# Nanobody mutations at the surface of an archaeal winged helix-turn-helix protein

A glutamate in a helix near the end of the target chain stood out in this site, where it met both CDR1 and CDR3 of the starting nanobody. The target was an archaeal ArnR1-like winged helix-turn-helix domain-containing protein, possibly a single domain of it. All structures and outcomes were computed predictions of the interface, and none was tested experimentally.

Target sequence: MSLLHSNLSKEGVPPKMDFFLKNLRETLEAINKLIDNNINIVNTKRVRRCNDIKSSNRSKINFIWRSLKFLEEEGILELNGKTNPKTYKIKSKNRIDIDKFISEVER

Starting nanobody: EVQLVESGGGLVQPGRSLTLSCAASGFTFEYSAMGWYRQAPGKQRELVAAIAYMKTTYADSVKGRFTISRDNAKNSIYLQMNSLRPEDTALYYCAKFKRRLDLSGYLRAVDYWGQGTQVTVSS

That glutamate, target Glu104, formed a salt bridge with binder Lys96 and lay against binder Tyr31 and Ser32. CDR2 followed the target from Glu72 to Ile76, while CDR3 reached target Met17 and Arg66. All mutations were in the binder, and the starting design served as the first running best.

## D111Q

The CDR3 mutation D111Q left predicted binding about unchanged. Both aspartate and glutamine only grazed target Arg107, so the charge probably contributed little in this design. The pose shifted, bringing binder Lys98 against Arg107 and parting binder Tyr53 from target Gly75. The mutation was not kept.

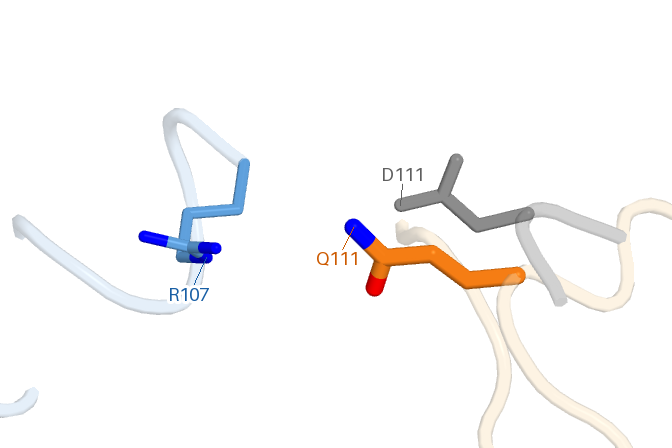
D111Q is shown beside target Arg107, with the old side chain in gray, the new one in orange and the target in blue. Dashes in these pictures mark polar contacts in a single prediction; the text goes by what most predictions agree on, which may be fewer bonds.

## R99Y

R99Y, in CDR3, was predicted to be harmless but offered no gain and was not retained. Arginine had rested against target Met17, whereas tyrosine contacted target Phe70, Glu74 and Val105 and hydrogen-bonded to Glu74. In the altered pose, binder Leu107 met target His5 and binder Arg108 paired with Glu74. The contacts did not explain why these additions brought no benefit.

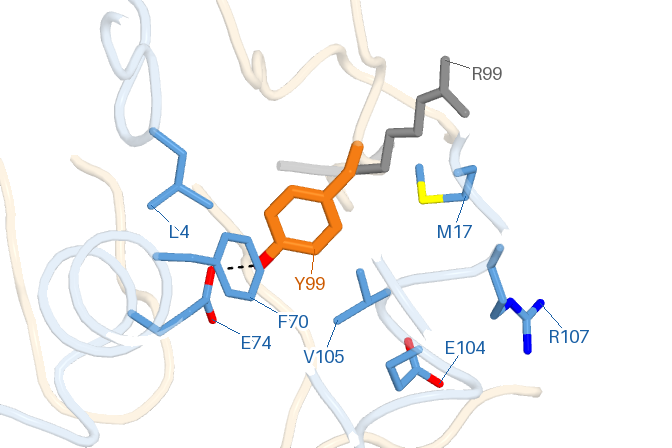
R99Y is shown with target residues including Met17, Phe70, Glu74 and Val105.

## L103S

With L103S in CDR3, the variant scored about level with the running best and was set aside. Leucine had lain against target Arg66, which the shorter serine scarcely reached. As the binder moved, its Met54 met target Lys91 and its Arg108 formed a salt bridge with target Glu74, possibly offsetting the loss.

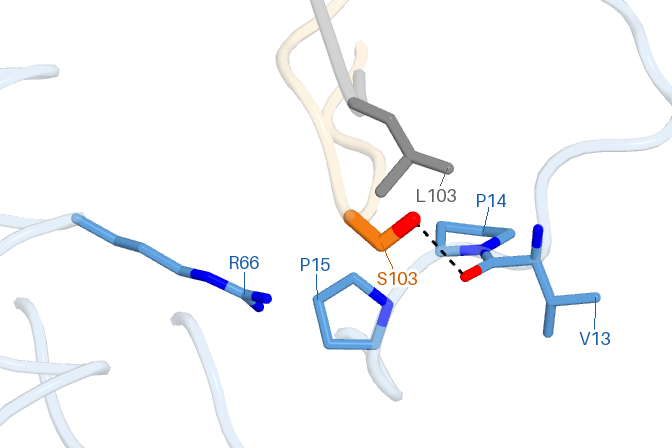
L103S is shown near target Pro14, Pro15 and Arg66, with the old binder laid onto the new pose.

## S32H+K96Q+L103F

Combining S32H in CDR1 with K96Q and L103F in CDR3 reduced predicted binding. The variant could not be placed reliably, so its contacts were unknown. Neutral glutamine could not have preserved the salt bridge from binder Lys96 to target Glu104, and the other mutations added bulk near target Glu104 and Arg66. Any of these changes may have contributed.

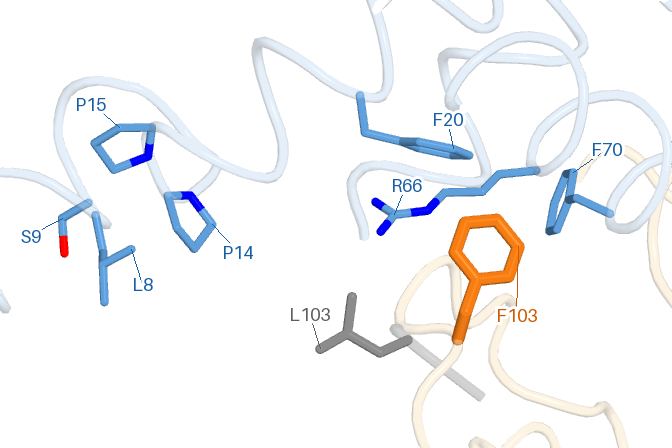
L103F is shown among target residues including Pro14, Phe20, Arg66 and Phe70.

## Y31F+S32N+L103K

The variant carrying Y31F and S32N in CDR1 and L103K in CDR3 scored below the running best. No dependable pose emerged. Phenylalanine lacked the hydroxyl with which binder Tyr31 could bond to the backbone of target Asp97, asparagine enlarged a side chain touching target Glu104, and lysine introduced positive charge where leucine had met target Arg66. These possible costs could not be separated.

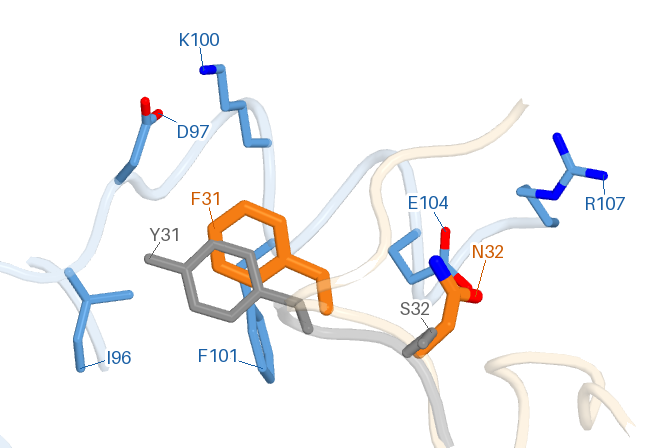
Y31F and S32N are laid onto the earlier pose near target Asp97, Lys100, Phe101 and Glu104.

## M54R

After M54R in CDR2, predicted affinity decreased. Methionine had lightly brushed target Glu74, Gly75 and Lys91, and the arginine variant had no trustworthy placement. Repulsion from the positively charged Lys91 was a plausible cause, though only an inferred one.

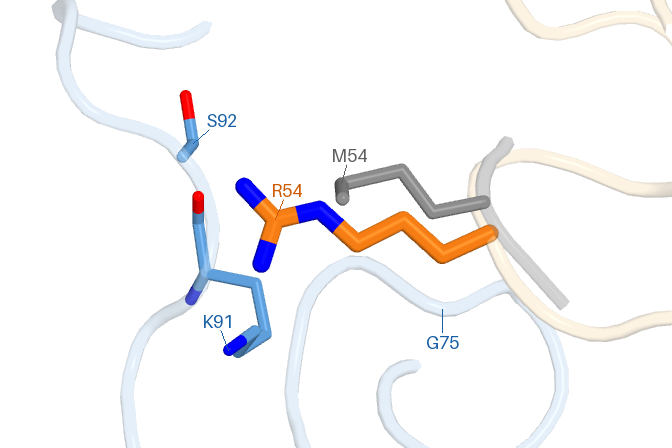
M54R is laid onto the earlier pose beside target Gly75, Lys91 and Ser92.

## M54E+K96Y+R108Y

With M54E in CDR2 and K96Y and R108Y in CDR3, the modelled interaction became far stronger, and this variant became the running best. Binder position 96 exchanged its salt bridge to target Glu104 for hydrogen bonds and close contact with both Glu104 and target Arg107. A tyrosine hydroxyl can donate and accept hydrogen bonds, which may have suited these oppositely charged neighbours.

Binder Tyr108 hydrogen-bonded to target Glu74, where arginine had held no steady contact, while binder Glu54 only skimmed target Gly75 and Lys91. The pose shifted: binder Phe97 and Lys98 engaged Arg107, binder Arg99 paired with Glu104, and binder Ala52 left Glu74. This comparison alone could not divide the credit among the mutations.

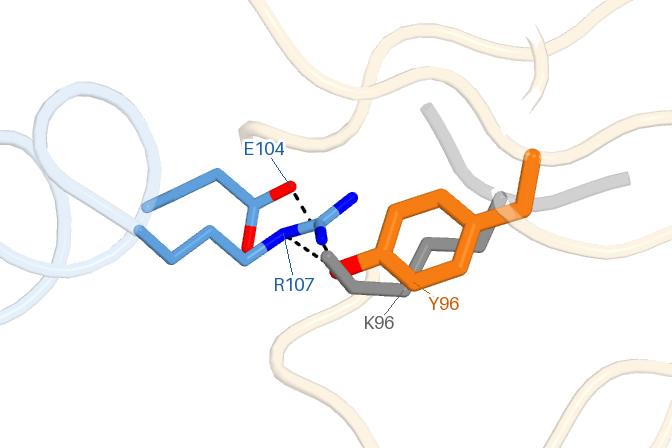
K96Y is shown with target Glu104 and Arg107.

## A33V

Adding A33V in CDR1 improved predicted binding, and the mutation was carried forward into the new running best. Alanine had made glancing contact with target Glu104, and valine also brushed target Met1, Leu3 and Glu74. Binder Tyr31 gained contact with target Ile76 and binder Ala52 returned to Glu74, although binder Tyr106 lost a hydrogen bond to Glu74. Because its own contacts were light, the branched valine may have acted by filling space and settling its neighbours.

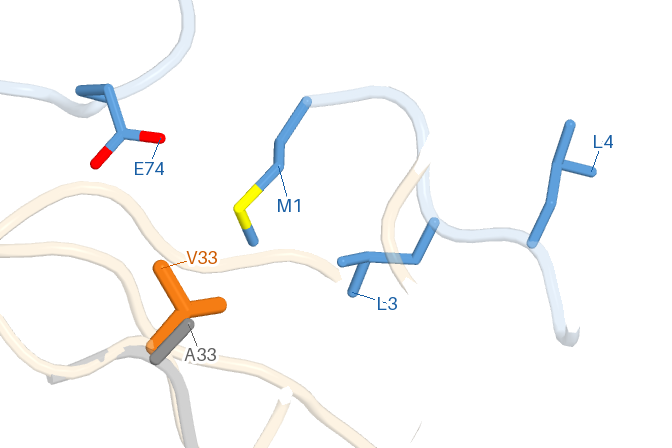
A33V is shown with target Met1, Leu3, Leu4 and Glu74.

## V110T

V110T in CDR3 was predicted to be very harmful. Neither side chain held a steady contact with the target, yet the pose changed. Binder Tyr31 lost contact with target Glu104, binder Leu47 left target Leu3, and binder Lys55 lost its hydrogen bond to the backbone of target Glu72. New contacts from binder Thr28 to Glu104 and binder Tyr106 to target Ser9 did not compensate. Replacing a methyl group with a hydroxyl may have disturbed the support for CDR3.

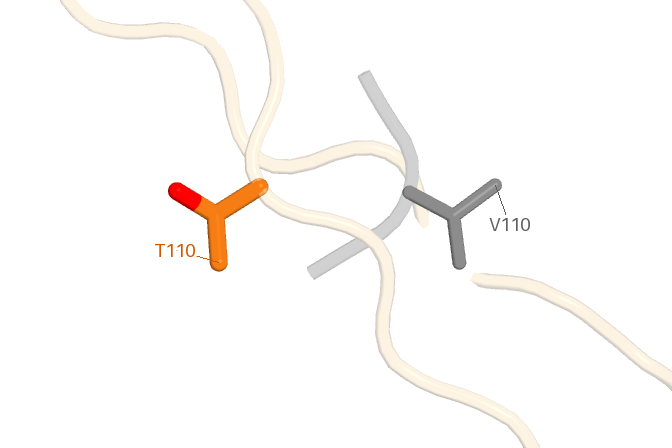
V110T is shown with the old binder laid onto the new pose and no target residue close enough to draw.

## K55L

The CDR2 mutation K55L sharply decreased predicted affinity. Lysine had formed salt bridges with target Glu72 and Glu73, hydrogen-bonded to the Glu72 backbone and lain against target Gly75. The variant's position was uncertain, but leucine could offer neither the charge nor the side-chain hydrogen bond, which probably made it a poor partner for this acidic patch.

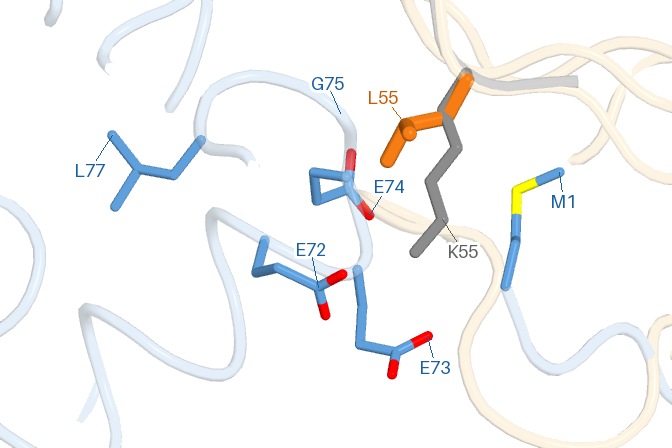
K55L is laid onto the earlier pose near target Glu72, Glu73, Glu74 and Gly75.

## Y53F+K98R+R99M

Together, Y53F in CDR2 and K98R and R99M in CDR3 scored far below the running best. Binder Phe53 kept the contacts with target Gly75, Ile76, Lys91 and Ser92 but lost the hydrogen bond to Ser92. Binder Arg98 stayed against target Arg107 and added a bond to its backbone. Binder position 99 traded salt bridges with target Glu74 and Glu104 for nonpolar contacts with target Met17, Phe20 and Phe70.

In the shifted pose, binder Phe27 and Thr28 gained contacts, while binder Phe97 and Asp111 lost their polar links to Arg107. The lost polar interactions may have outweighed the new packing, but no single mutation could be blamed.

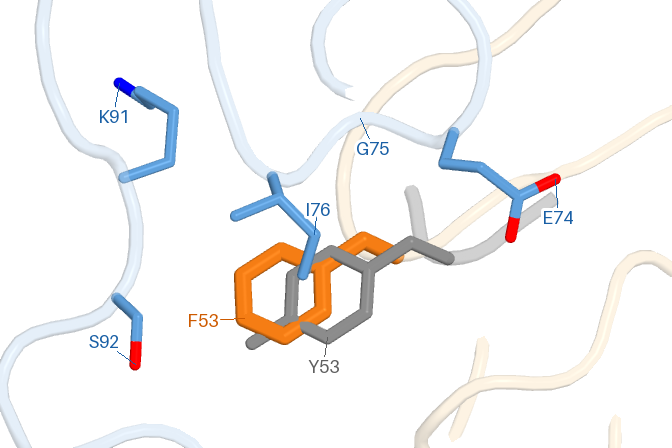
Y53F is shown with target Glu74, Gly75, Ile76, Lys91 and Ser92.

## Y108L

Y108L in CDR3 made the modelled interaction much weaker. Tyrosine had rested against target Met1, Leu3 and Glu74 and hydrogen-bonded to Glu74, whereas the leucine variant yielded no reliable arrangement. Hydrophobicity alone appeared insufficient here, although the contributions of ring and hydroxyl were not separated.

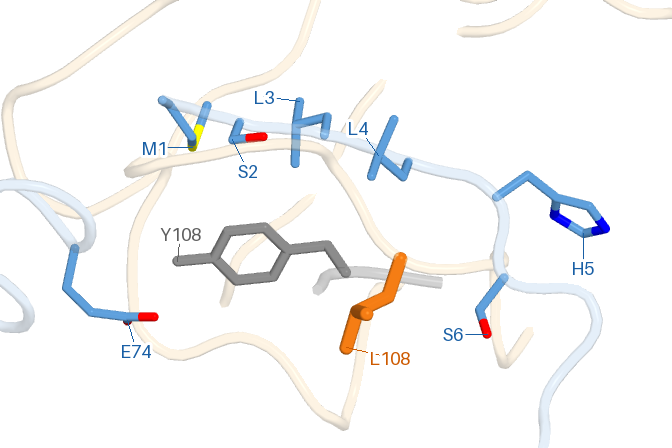
Y108L is laid onto the earlier pose near target residues including Met1, Leu3 and Glu74.

## Y96K

The reversion Y96K in CDR3 reduced predicted binding. Lysine restored the salt bridge with target Glu104 but placed a positive charge close to target Arg107, whereas tyrosine had hydrogen-bonded to both. Contacts elsewhere also changed, with binder Thr28 gaining Glu104 and binder Tyr31 losing target Ile76, among others. This single mutation showed that Tyr96 was favored in its own right in this background, probably because it accommodated both charges.

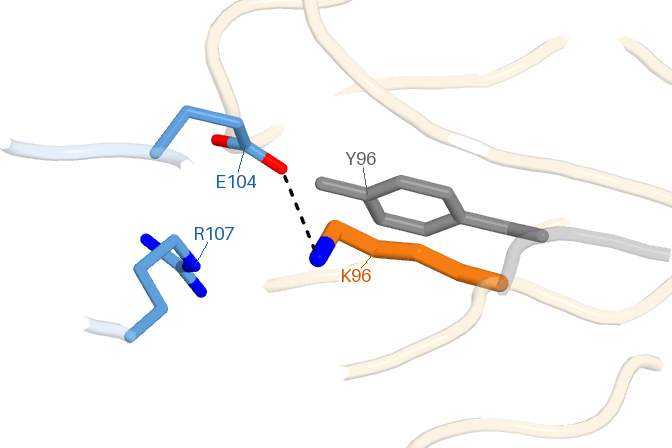
Y96K is shown with target Glu104 and Arg107.

## E54D

Shortening a CDR2 side chain through E54D left predicted affinity essentially level. Aspartate formed a salt bridge with target Lys91, which glutamate had only grazed, but binder Tyr53 lost its hydrogen bond to target Ser92. The effects may have cancelled, and the running best kept Glu54.

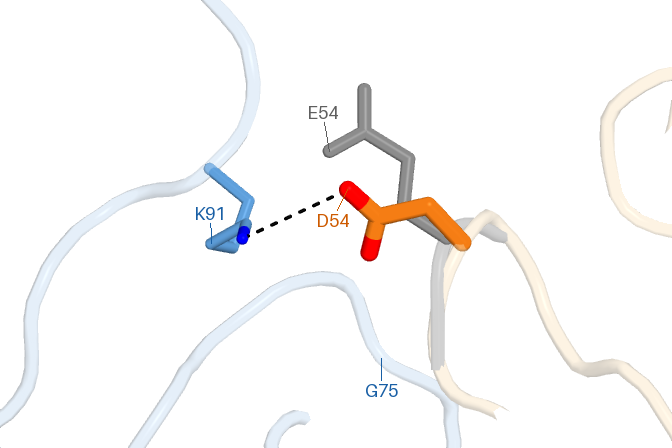
E54D is shown with target Gly75 and Lys91.

## T57Y

T57Y in CDR2 was predicted to be neither helpful nor harmful and was not adopted. Threonine had lacked a persistent target contact, while the longer tyrosine hydrogen-bonded to the backbone of target Glu73. That bond may have gained little over hydrogen bonding to water.

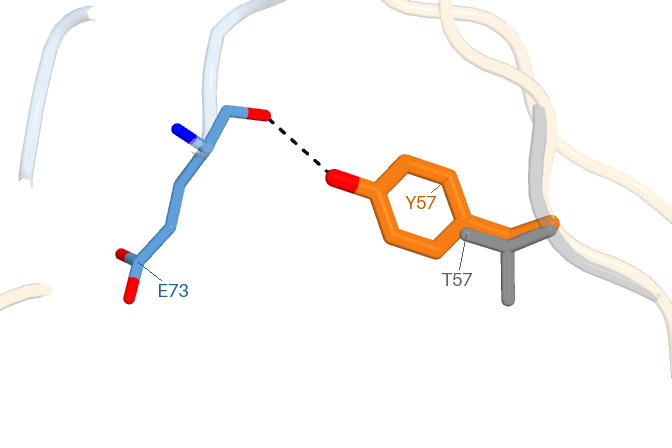
T57Y is shown near target Glu73, with the old binder laid onto the new pose.

## T28Q+Y31H+R99W

When T28Q and Y31H in CDR1 were combined with R99W in CDR3, predicted binding was greatly reduced. The complex could not be modelled with confidence. Binder Thr28 had touched target Lys100, and binder Tyr31 had sat among target Ile76, Lys100, Phe101 and Glu104 while bonding to the Asp97 backbone. Histidine may have filled that space poorly, and tryptophan could not replace the salt bridges from binder Arg99 to target Glu74 and Glu104. The individual effects remained unresolved.

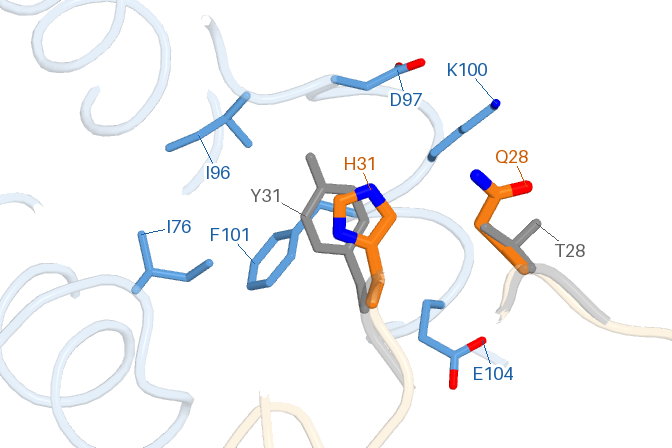
Y31H and T28Q are laid onto the earlier pose near target Ile76, Asp97, Lys100, Phe101 and Glu104.

## The final design: A33V+M54E+K96Y+R108Y

The best design overall carried A33V+M54E+K96Y+R108Y. It scored far above the starting nanobody, and its interface was predicted with confidence.

Final sequence: EVQLVESGGGLVQPGRSLTLSCAASGFTFEYSVMGWYRQAPGKQRELVAAIAYEKTTYADSVKGRFTISRDNAKNSIYLQMNSLRPEDTALYYCAYFKRRLDLSGYLYAVDYWGQGTQVTVSS

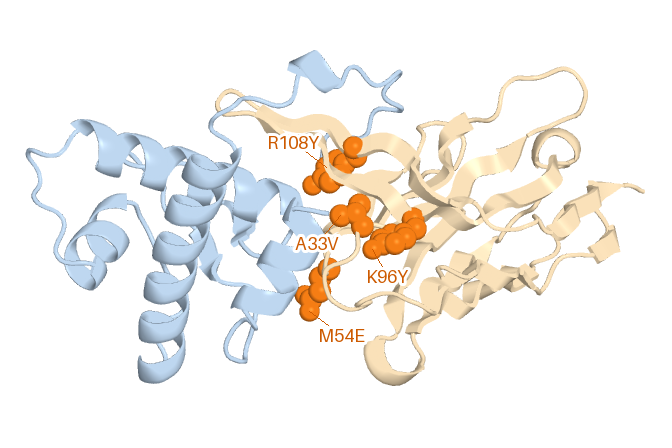
The whole final complex is shown with the target in pale blue, the binder in pale orange and the side chains that differ from the start as orange spheres.

## What the predictions favored against this target

The predictions favored tyrosines that combined packing with hydrogen bonding. The clearest cases were binder Tyr96, against target Glu104 and Arg107, and binder Tyr108, against target Met1, Leu3 and Glu74. Binder Tyr31 and Tyr53 made similar contacts but were changed only alongside other residues.

Positive charge was favored at binder Lys55, facing target Glu72 and Glu73. Binder Arg99 paired with target Glu74 and Glu104 in the final design, although tyrosine had been tolerated there in the starting one. Binder position 54, near target Lys91, accepted either acidic side chain. Valine was preferred to alanine at binder position 33 and to threonine at 110, despite little direct contact.

Extra contacts alone, as with T57Y, did not ensure higher predicted affinity. The changes to avoid were positive charge beside target Lys91 or Arg107, leucine in place of binder Lys55 or Tyr108, and a polar threonine in place of binder Val110.